# Antibody replacements against a ParE-like toxin domain

The target is a ParE-like toxin domain-containing protein from Candidatus Uhrbacteria.

Target sequence: MKIIIASSFDRDYQKLPQELQRVADKQIELLSADLAHPSLRLKKLGGHAHTWEIRISKGYRILIEFEGSTMILYRVGPHNITRRPV

Starting Fv, with heavy (HC) and light (LC) chains each numbered sequentially: VH: EVQLVESGGGLVQPGGSLRLSCEASEIISEFYRMNWVRQAPGKGLEWVSIIWYETIIYYADSVKGRFTISRDNSKNTMYLQMNSLRAEDTAVYYCARQKGVRELDFWGQGTLVTVSS VL: QSVLTQPPSVSAAPGQKVTISCSGSSSNIGSYSVSWYQQLPGTAPKLLIYDNNKRPSGIPDRFSGSKSGTSATLGITGLQTGDEADYYCGTKDSSTNGIVFGGGTKLTVL

Computed backbone of the complex, before any changes:
């Protein structure tokens, strides 16, 4: 499974406190190794055809879109980013 | 242990171009950020550029618009295309792997770029 | 100019202890972890300390790091002539997308 990091993800990531950046990095590494790992809590977002989320910490998420065998990480932040992407 | 080897340095006139390469001894996952860091003779370390997943790219203000970082993971190689070179670009250029958020855990030996008429 | 300030040089005799300071602000050391790099004469830098106070494998425990407020400190005990090198602190500044380095400190072992 290929991972692509969108520029929108990196803009969000750069605004995170360092501890959350570190946890996000651990979850991205885990995602690349085992998509089914329970700590990711992978879940499809209602109302979005191809949008999923994974958990990085309490109250914080990464948004993912699947395109074939590619995962595009495009947002990271508080749970309210699970609304429709910008 | 990852080993990084830079090449492509040399003497070039102002306004000229060089392409640096950084070859890794083993596959470096695109999960790791890769950096160029330079050091002018007798001076300190200066960060130049970073690449993450081939698409997340940043440059120091001093090189923006003149330098282009890229990576080819099939060749375990990172590149720095340097155009419109200036005397102040004279330095040893290091490639470095970034583990985690802030640490450059493996460094190459460096390649010298001299910009002089 | 570096936003991280280090003394240009320090010196001490073999067997002694030395500390090297790295002074920053709330936009860098106050918010982000600090790493330290050793550059022996004629060689590339090497990671010496990461995450403020952790040593990579192979770095002896006579090298230590600490951080308080907006300042970081590298400590070296039991100085050896082979410790003669330049030492750089590094961290993030909120204004940049890459690592910012201190100006470097030359350690002379007399």
């Amino acid at each position: 499974m290929k991972i692509i990091i969108a520029s929108s993800f990196d803009r969000d990531y750069q605004k995170l406190p360092q501890e959350l950046q570190r946890v996000a990095d651990k979850q991205i590494e885990l995602l690349s190794a085992d998509l089914a790992h329970p700590s990711l809590r992978l879940k499809k977002l209602g109302g979005h055809a191809h949008t999923w989320e994974i958990r990085i910490s309490k109250g914080y998420r990464i948004l993912i879109e699947f395109e074939g065998s590619t995962m595009i990480l495009y947002r990271v932040g508080p749970h309210n980013i699970t609304r429709r992407p910008v | 242990e990852v080993q990084l080897v830079e090449s492509g340095g040399g003497l070039v006139q102002p306004g000229g171009s060089l392409r640096l390469s950084c070859e890794a001894s083993e596959i470096i996952s695109e999960f790791y950020r890769m950096n160029w860091v330079r050091q002018a003779p007798g001076k300190g370390l200066e960060w130049v550029s970073i690449i993450w997943y081939e698409t997340i790219i940043y440059y120091a203000d001093s090189v923006k618009g003149r330098f282009t970082i890229s990576r080819d993971n099939s060749k375990n190689t990172m590149y720095l295309q340097m155009n419109s070179l200036r005397a102040e670009d004279t330095a040893v250029y290091y490639c470095a792997r970034q583990k985690g958020v802030r640490e450059l855990d493996f460094w190459g030996q460096g390649t010298l770029v001299t910009v002089s008429s | 100019q570096s936003v991280l300030t280090q003394p240009p040089s320090v010196s001490a005799a073999p067997g002694q202890k030395v500390t090297i300071s790295c002074s920053g602000s709330s936009s860098n050391i106050g918010s982000y972890s600090v790493s330290w790099y050793q550059q022996l004469p004629g060689t590339a830098p090497k990671l010496l300390i990461y995450d403020n106070n952790k040593r990579p494998s192979g770095i002896p425990d006579r090298f230590s790091g600490s951080k308080s407020g907006t300042s970081a400190t590298l400590g070296i005990t039991g100085l050896q002539t082979g410790d003669e090198a330049d030492y750089y602190c590094g961290t993030k500044d909120s204004s940049t997308n890459g690592i910012v380095f201190g100006g470097g400190t030359k350690l002379t072992v007399l």

All structures and binding changes here are computed predictions, and none has been checked by measurement.

## LC Asp51Gln/Asn97Gln

The starting design is our first template. Its LC Asp51 grazes target Gln18, and LC Asn97 grazes target Gln14. Do glutamines at both positions make it a less effective binder?

No, it is predicted to be about equally effective, so the template stays. The glutamines rest against target Arg22 and Gln14 respectively, but LC Lys92 loses its hydrogen bond to Gln14. Gain and loss may cancel.

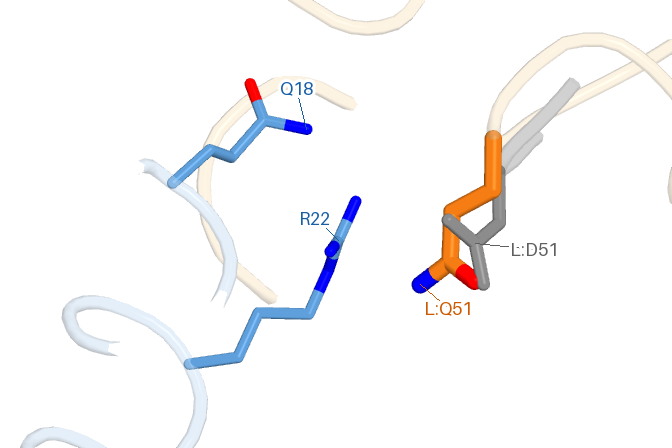
LC Asp51Gln with target Gln18 and Arg22, showing the old side chain in gray, the new in orange and target residues in blue. Dashes in these pictures mark polar contacts in a single prediction; the discussion ignores those that don't recur across predictions.

## HC Val101Ile

HC Val101, in CDR-H3, lies against target Gln21. Does an isoleucine variant bind more tightly than the template?

No, about as tightly in the prediction, and the template is unchanged. The extra carbon reaches target Gln18 too, apparently for little benefit.

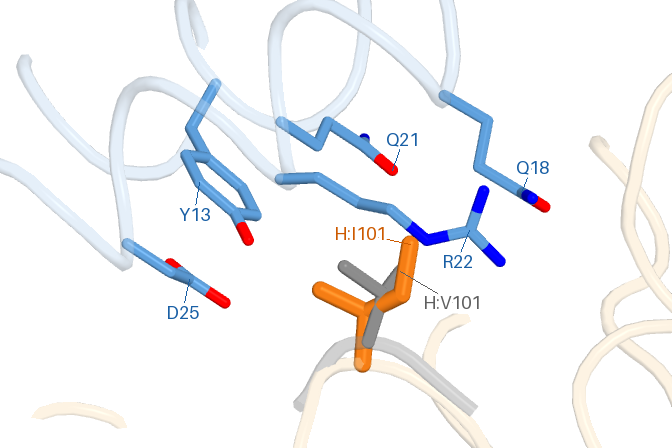
HC Val101Ile with target Tyr13, Gln18, Gln21, Arg22 and Asp25.

## HC Thr55Ser

HC Thr55, in CDR-H2, hydrogen-bonds to the backbone of target Ile5, in a strand. How does a serine variant compare?

It is modelled to bind much as the template does and is not adopted. Serine keeps the backbone bond, suggesting that threonine's methyl is dispensable. The bond from LC Lys92 to target Gln14 disappears again, with no evident cost.

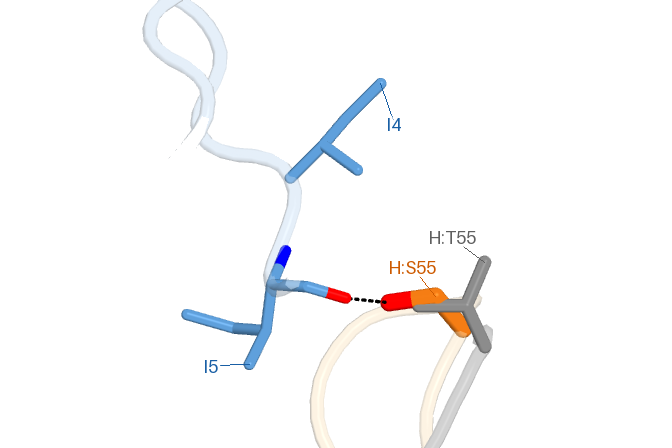
HC Thr55Ser with target Ile4 and Ile5.

## HC Ile56Val/Val101Ile

HC Ile56 sits against target Ile5 and Asp10, and HC Val101 against target Gln21. Is exchanging their side chains a good idea or a bad one?

A good one: predicted affinity rises, and this pair enters the template. HC Val56 keeps the same neighbors, while HC Ile101 spans target Gln18, Gln21 and Arg22. Since HC Val101Ile alone was neutral, the gain may come from the smaller residue at HC 56 or from the combination.

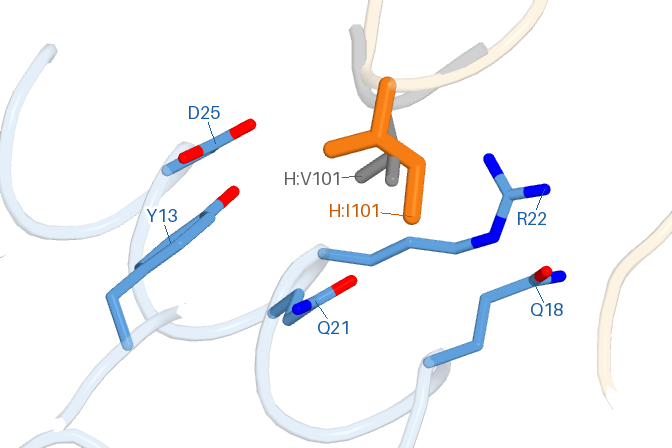
HC Val101Ile with target Tyr13, Gln18, Gln21, Arg22 and Asp25.

## HC Tyr53Ile/Ile101Tyr

HC Tyr53 covers target Ile3, Ile5 and Ile28, while HC Ile101 lies along target Gln18, Gln21 and Arg22. Which way, if any, does swapping them move binding?

Sharply downward in the prediction, so we keep the template. No reliable binding arrangement emerges, leaving no contacts to interpret. Isoleucine may cover the hydrophobic patch poorly, or tyrosine may crowd the helix; this trial cannot separate the two.

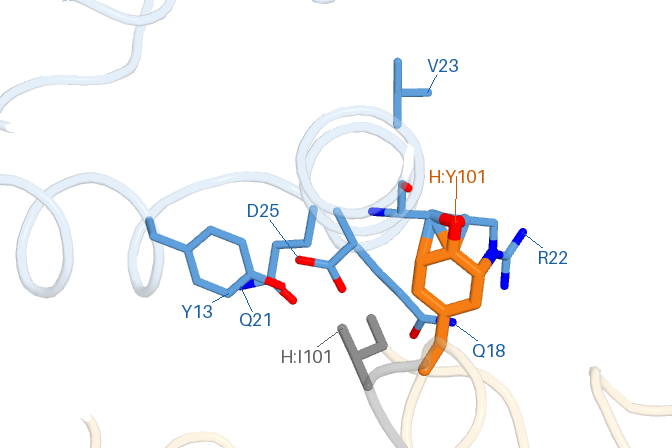
HC Ile101Tyr with target Tyr13, Gln18, Gln21, Arg22, Val23 and Asp25.

## HC Phe31Met, LC Asp51Thr

HC Phe31, in CDR-H1, leans on target Asp25 and Glu29. In the current template, LC Asp51 forms a salt bridge with target Arg22. Do methionine and threonine make the binder less effective?

Yes, predicted binding weakens, and both are discarded. Methionine retains only Glu29, and threonine offers Arg22 an uncharged hydrogen bond. Either change could be costly, even though HC Glu103 now pairs with Arg22.

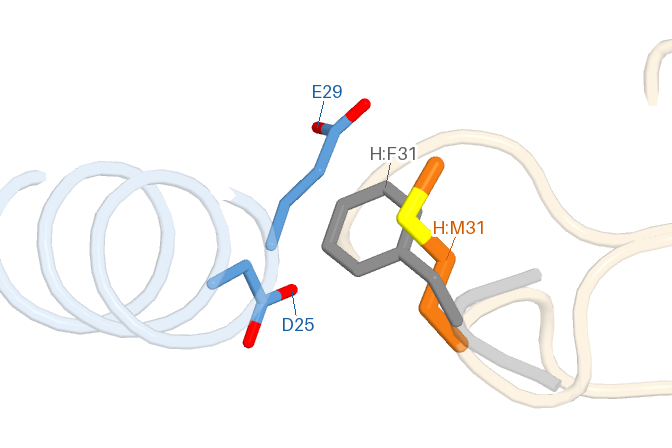
HC Phe31Met with target Asp25 and Glu29.

## HC Glu54Leu, LC Ser33Thr

HC Glu54 makes a salt bridge with target Lys2. LC Ser33 hydrogen-bonds to target Gln18, including through a backbone bond. Does the double variant bind more tightly?

No, it is expected to bind less tightly, and the template stands. Leucine finds no lasting partner. Threonine still hydrogen-bonds to Gln18 and nestles against it, but the backbone bond is gone. Both polar losses are plausible causes.

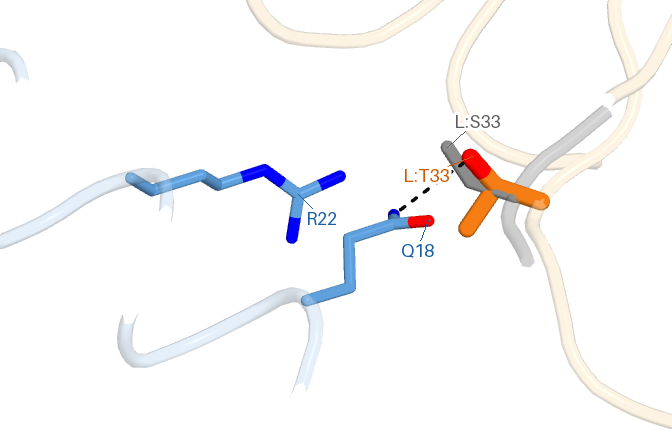
LC Ser33Thr with target Gln18 and Arg22.

## HC Tyr53Val, LC Asn97Ala

HC Tyr53 spans target Ile3, Ile5 and Ile28, whereas LC Asn97 only brushes target Gln14. How does a variant with both shortened bind?

More weakly, by prediction, so it is dropped. Valine reaches only Ile5, and alanine makes no steady contact. HC Phe31 leaves target Asp25 for Ile3, Ile28 and Ser32, as though filling the vacancy. Lost hydrophobic coverage is the likelier explanation, although it is not isolated.

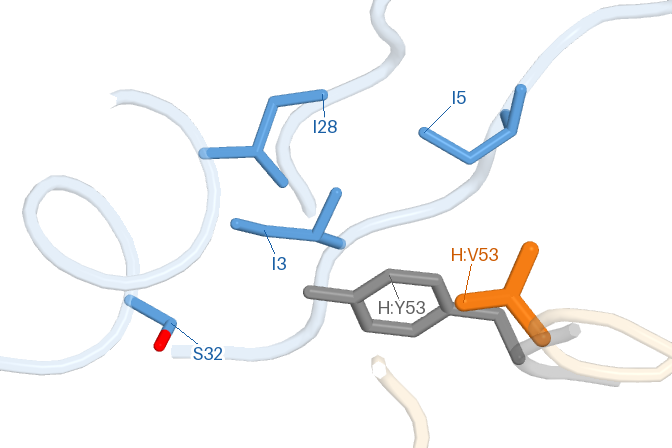
HC Tyr53Val with target Ile3, Ile5, Ile28 and Ser32.

## HC Arg33Lys/Ile101Leu

HC Arg33 hydrogen-bonds to target Tyr13 and forms a salt bridge with target Asp25. HC Ile101 contacts target Gln18, Gln21 and Arg22. Are these conservative replacements a good idea?

Predicted binding drops, so neither is kept. Both new residues retain their partners, and the contacts do not clearly explain the decline. HC Arg102 loses a hydrogen bond to target Gln21, but side-chain geometry could matter as well.

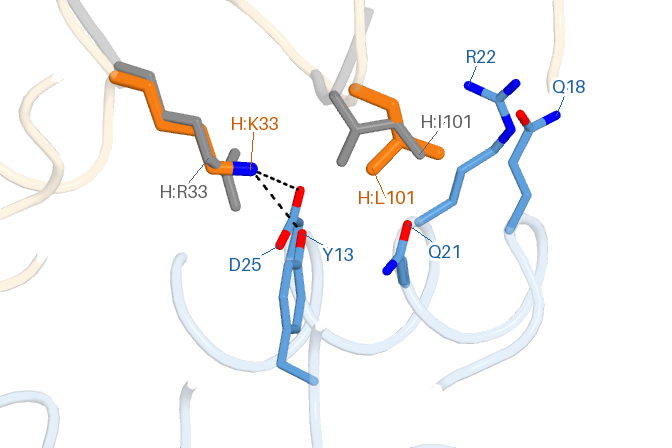
HC Arg33Lys/Ile101Leu with target Tyr13, Gln18, Gln21, Arg22 and Asp25.

## HC Phe31Val/Glu54Gly

HC Phe31 rests on target Asp25 and Glu29, and HC Glu54 pairs with target Lys2. In what direction does shrinking both move binding?

Downward, the model says, leaving the template in place. Valine touches only Glu29, and glycine has no side chain to offer Lys2. These losses echo earlier trials, and glycine may also loosen the loop.

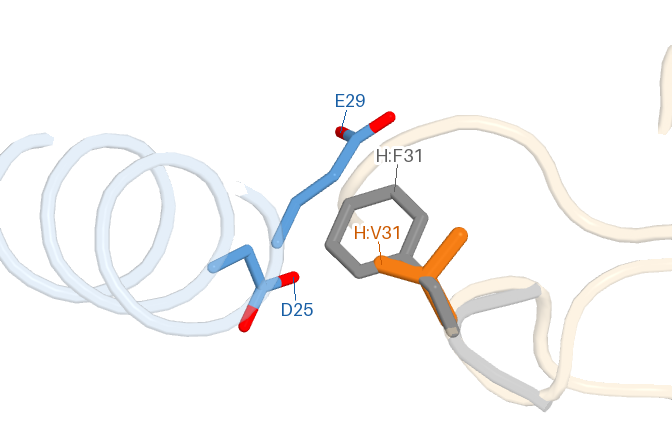
HC Phe31Val with target Asp25 and Glu29.

## HC Glu54Tyr, LC Asp51Ser

These acidic residues bridge to target Lys2 and Arg22, respectively. Do tyrosine and serine render the binder less effective?

Yes, far less effective in the prediction, and we pass over them. The variant cannot be placed on the target with confidence. Removing both charge pairs together is a reasonable explanation, though the bulk of tyrosine could contribute.

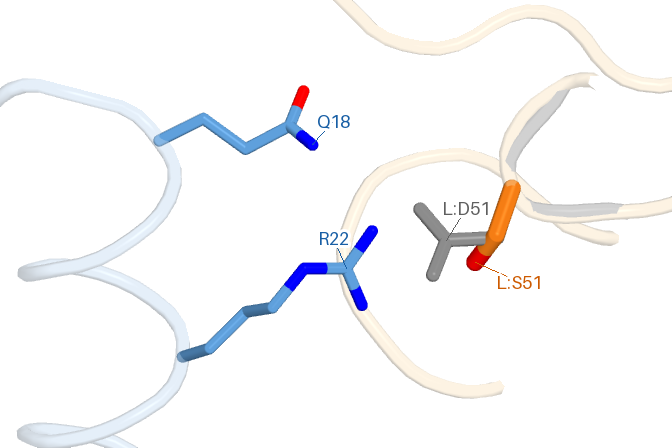
LC Asp51Ser, laid onto the template's pose, with target Gln18 and Arg22.

## HC Phe31Tyr/Ile101Val

HC Phe31 contacts target Asp25 and Glu29, and HC Ile101 contacts target Gln18, Gln21 and Arg22. Does adding a hydroxyl to one and trimming the other tighten binding?

No, computed binding is weaker, and the template holds. Both residues keep their neighbors, so the contacts give no clear cause. The hydroxyl may be awkward to accommodate, or HC Val56 may work best alongside HC Ile101.

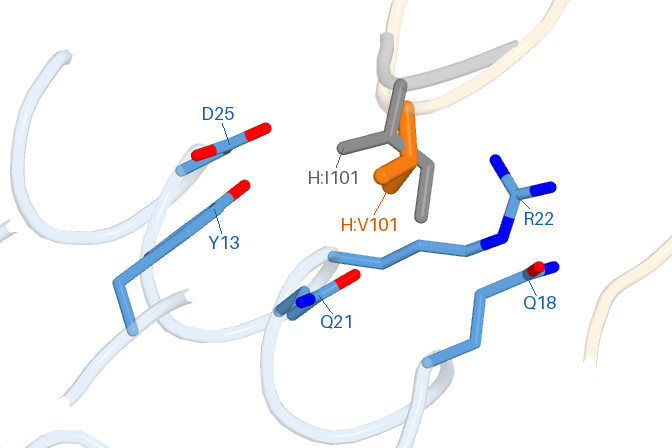
HC Ile101Val with target Tyr13, Gln18, Gln21, Arg22 and Asp25.

## HC Arg33Ile

HC Arg33 engages both target Tyr13 and Asp25. How does the binder fare with isoleucine here?

It is predicted to bind far more weakly, with no dependable pose, so arginine stays. This single replacement lets us assign the effect to one position. Isoleucine can supply neither the hydrogen bond nor the salt bridge, which suggests that these help anchor the complex.

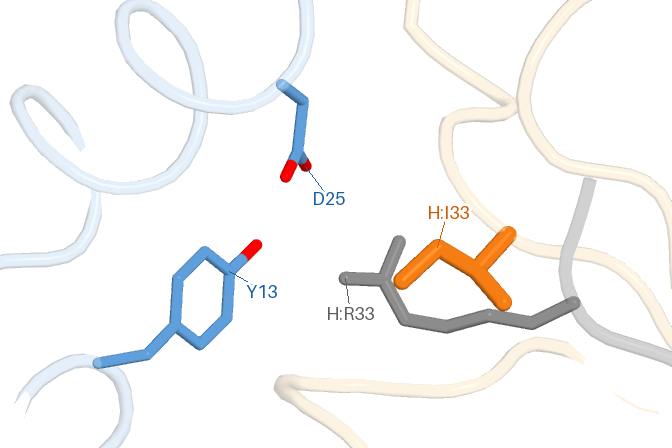
HC Arg33Ile with target Tyr13 and Asp25.

## HC Val56Ile/Ile57Thr

HC Val56 touches target Ile5 and Asp10, while HC Ile57 has no regular target partner. Is this pair a good idea or a bad one?

Neither, really: predicted binding holds steady, and the template remains. Isoleucine meets the same residues, and threonine stays out of contact. Restoring HC Ile56 has no clear cost in this pairing, which cautions against crediting valine alone for the earlier gain.

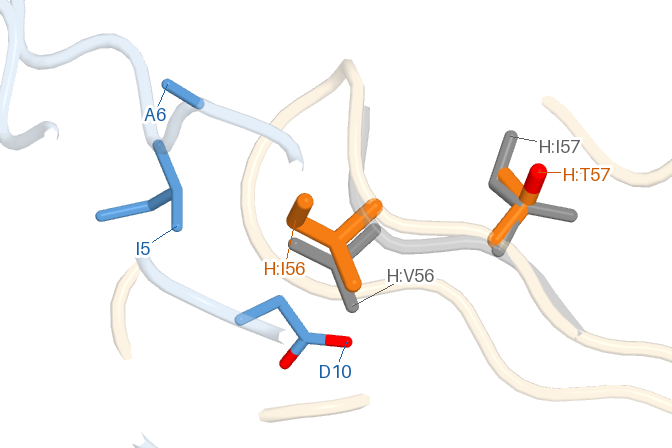
HC Val56Ile/Ile57Thr with target Ile5, Ala6 and Asp10.

## HC Gly100Asp, LC Ser31Lys

HC Gly100 makes only glancing contact with target Asp25, as does LC Ser31 with target Gln18. Which way does adding these charges move binding?

Strongly upward in the prediction, and the variant becomes the template. HC Asp100 forms a salt bridge with target Arg22, while LC Lys31 still just skims Gln18. The bridge is the likelier source, though neither replacement is tested alone. Meanwhile, HC Arg102 gives up its hydrogen bond to target Gln21 and settles against the similarly charged Arg22.

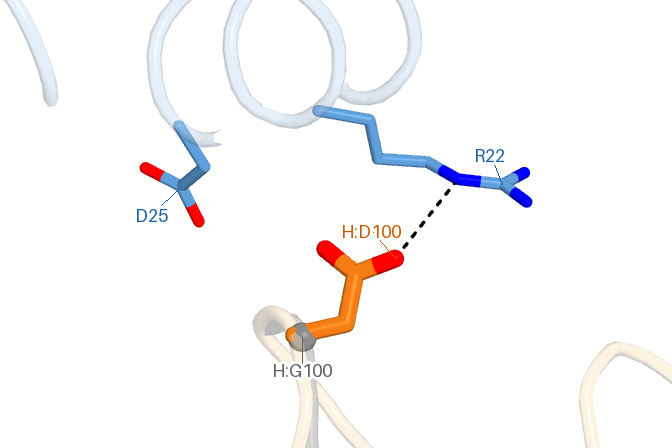
HC Gly100Asp with target Arg22 and Asp25.

## HC Phe31Tyr, LC Asp51Trp

HC Phe31 still lies over target Asp25 and Glu29, and LC Asp51 still bridges to target Arg22. Do tyrosine and tryptophan make the binder less effective?

Yes, modelled binding falls steeply, and both are rejected. Tyrosine keeps its neighbors, but tryptophan merely presses against Arg22, and LC Lys92 loses its bond to target Gln14. Trading a charge pair for bulk probably hurts, although HC Tyr31 also appeared in an earlier weakened variant.

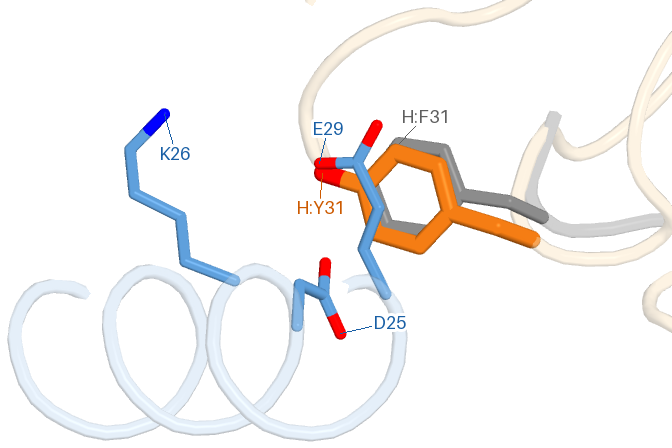
HC Phe31Tyr with target Asp25, Lys26 and Glu29.

## HC Arg102Thr

HC Arg102 lies against target Gln18 and Arg22, close to the latter's positive charge. Does a threonine variant bind more tightly?

Yes, predicted binding tightens, and the replacement is kept. Threonine leaves Arg22 and scarcely reaches Gln18. Relief of charge repulsion probably outweighs the lost contact.

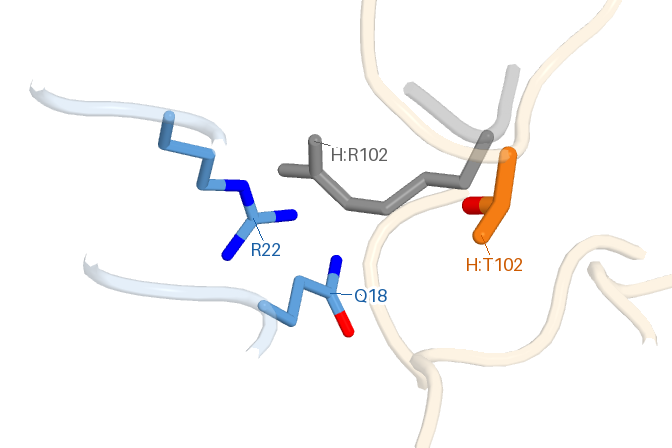
HC Arg102Thr with target Gln18 and Arg22.

## The resulting design

The best design carries HC Ile56Val/Gly100Asp/Val101Ile/Arg102Thr and LC Ser31Lys. It has a confidently modelled interface and is predicted to bind far better than the starting Fv.

Final sequence: VH: EVQLVESGGGLVQPGGSLRLSCEASEIISEFYRMNWVRQAPGKGLEWVSIIWYETVIYYADSVKGRFTISRDNSKNTMYLQMNSLRAEDTAVYYCARQKDITELDFWGQGTLVTVSS VL: QSVLTQPPSVSAAPGQKVTISCSGSSSNIGKYSVSWYQQLPGTAPKLLIYDNNKRPSGIPDRFSGSKSGTSATLGITGLQTGDEADYYCGTKDSSTNGIVFGGGTKLTVL

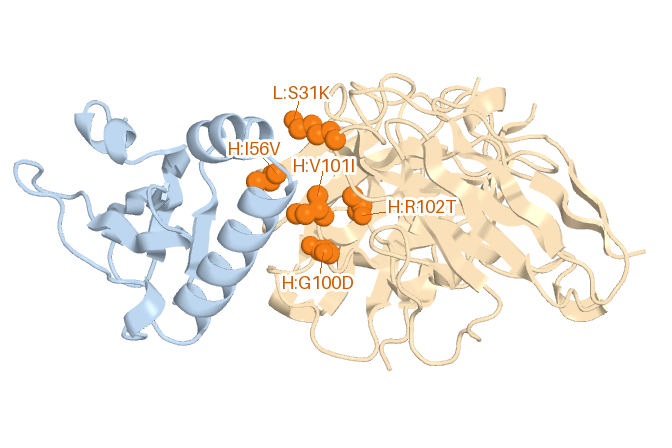
The whole final complex, with the target pale blue, the binder pale orange and side chains that differ from the start as orange spheres.

## What this target wants

The predictions favor matching the target's charges. HC Arg33, serving target Tyr13 and Asp25, has the clearest individual support. Target Arg22 suits acids at HC 100 and LC 51, with a small neutral residue at HC 102, even though LC 51 tolerated glutamine before its bridge appeared. Target Lys2 appears to want HC Glu54.

They also favor aromatic coverage, with HC Tyr53 over target Ile3, Ile5 and Ile28, HC Trp52 beside target Tyr13, Asp25 and Ile28, and HC Phe31 against target Asp25 and Glu29. Compact branched side chains suit HC 56 and 101, and a small hydroxyl at HC 55 meets the target's strand backbone. LC Ser33 bonds to target Gln18, while HC Tyr58, never varied, bonds to target Asp10.

The models argue against removing established salt bridges, shrinking HC Phe31 or HC Tyr53, and crowding target Arg22 with positive charge. Much of this evidence comes from paired replacements, so most single-position preferences remain inferences.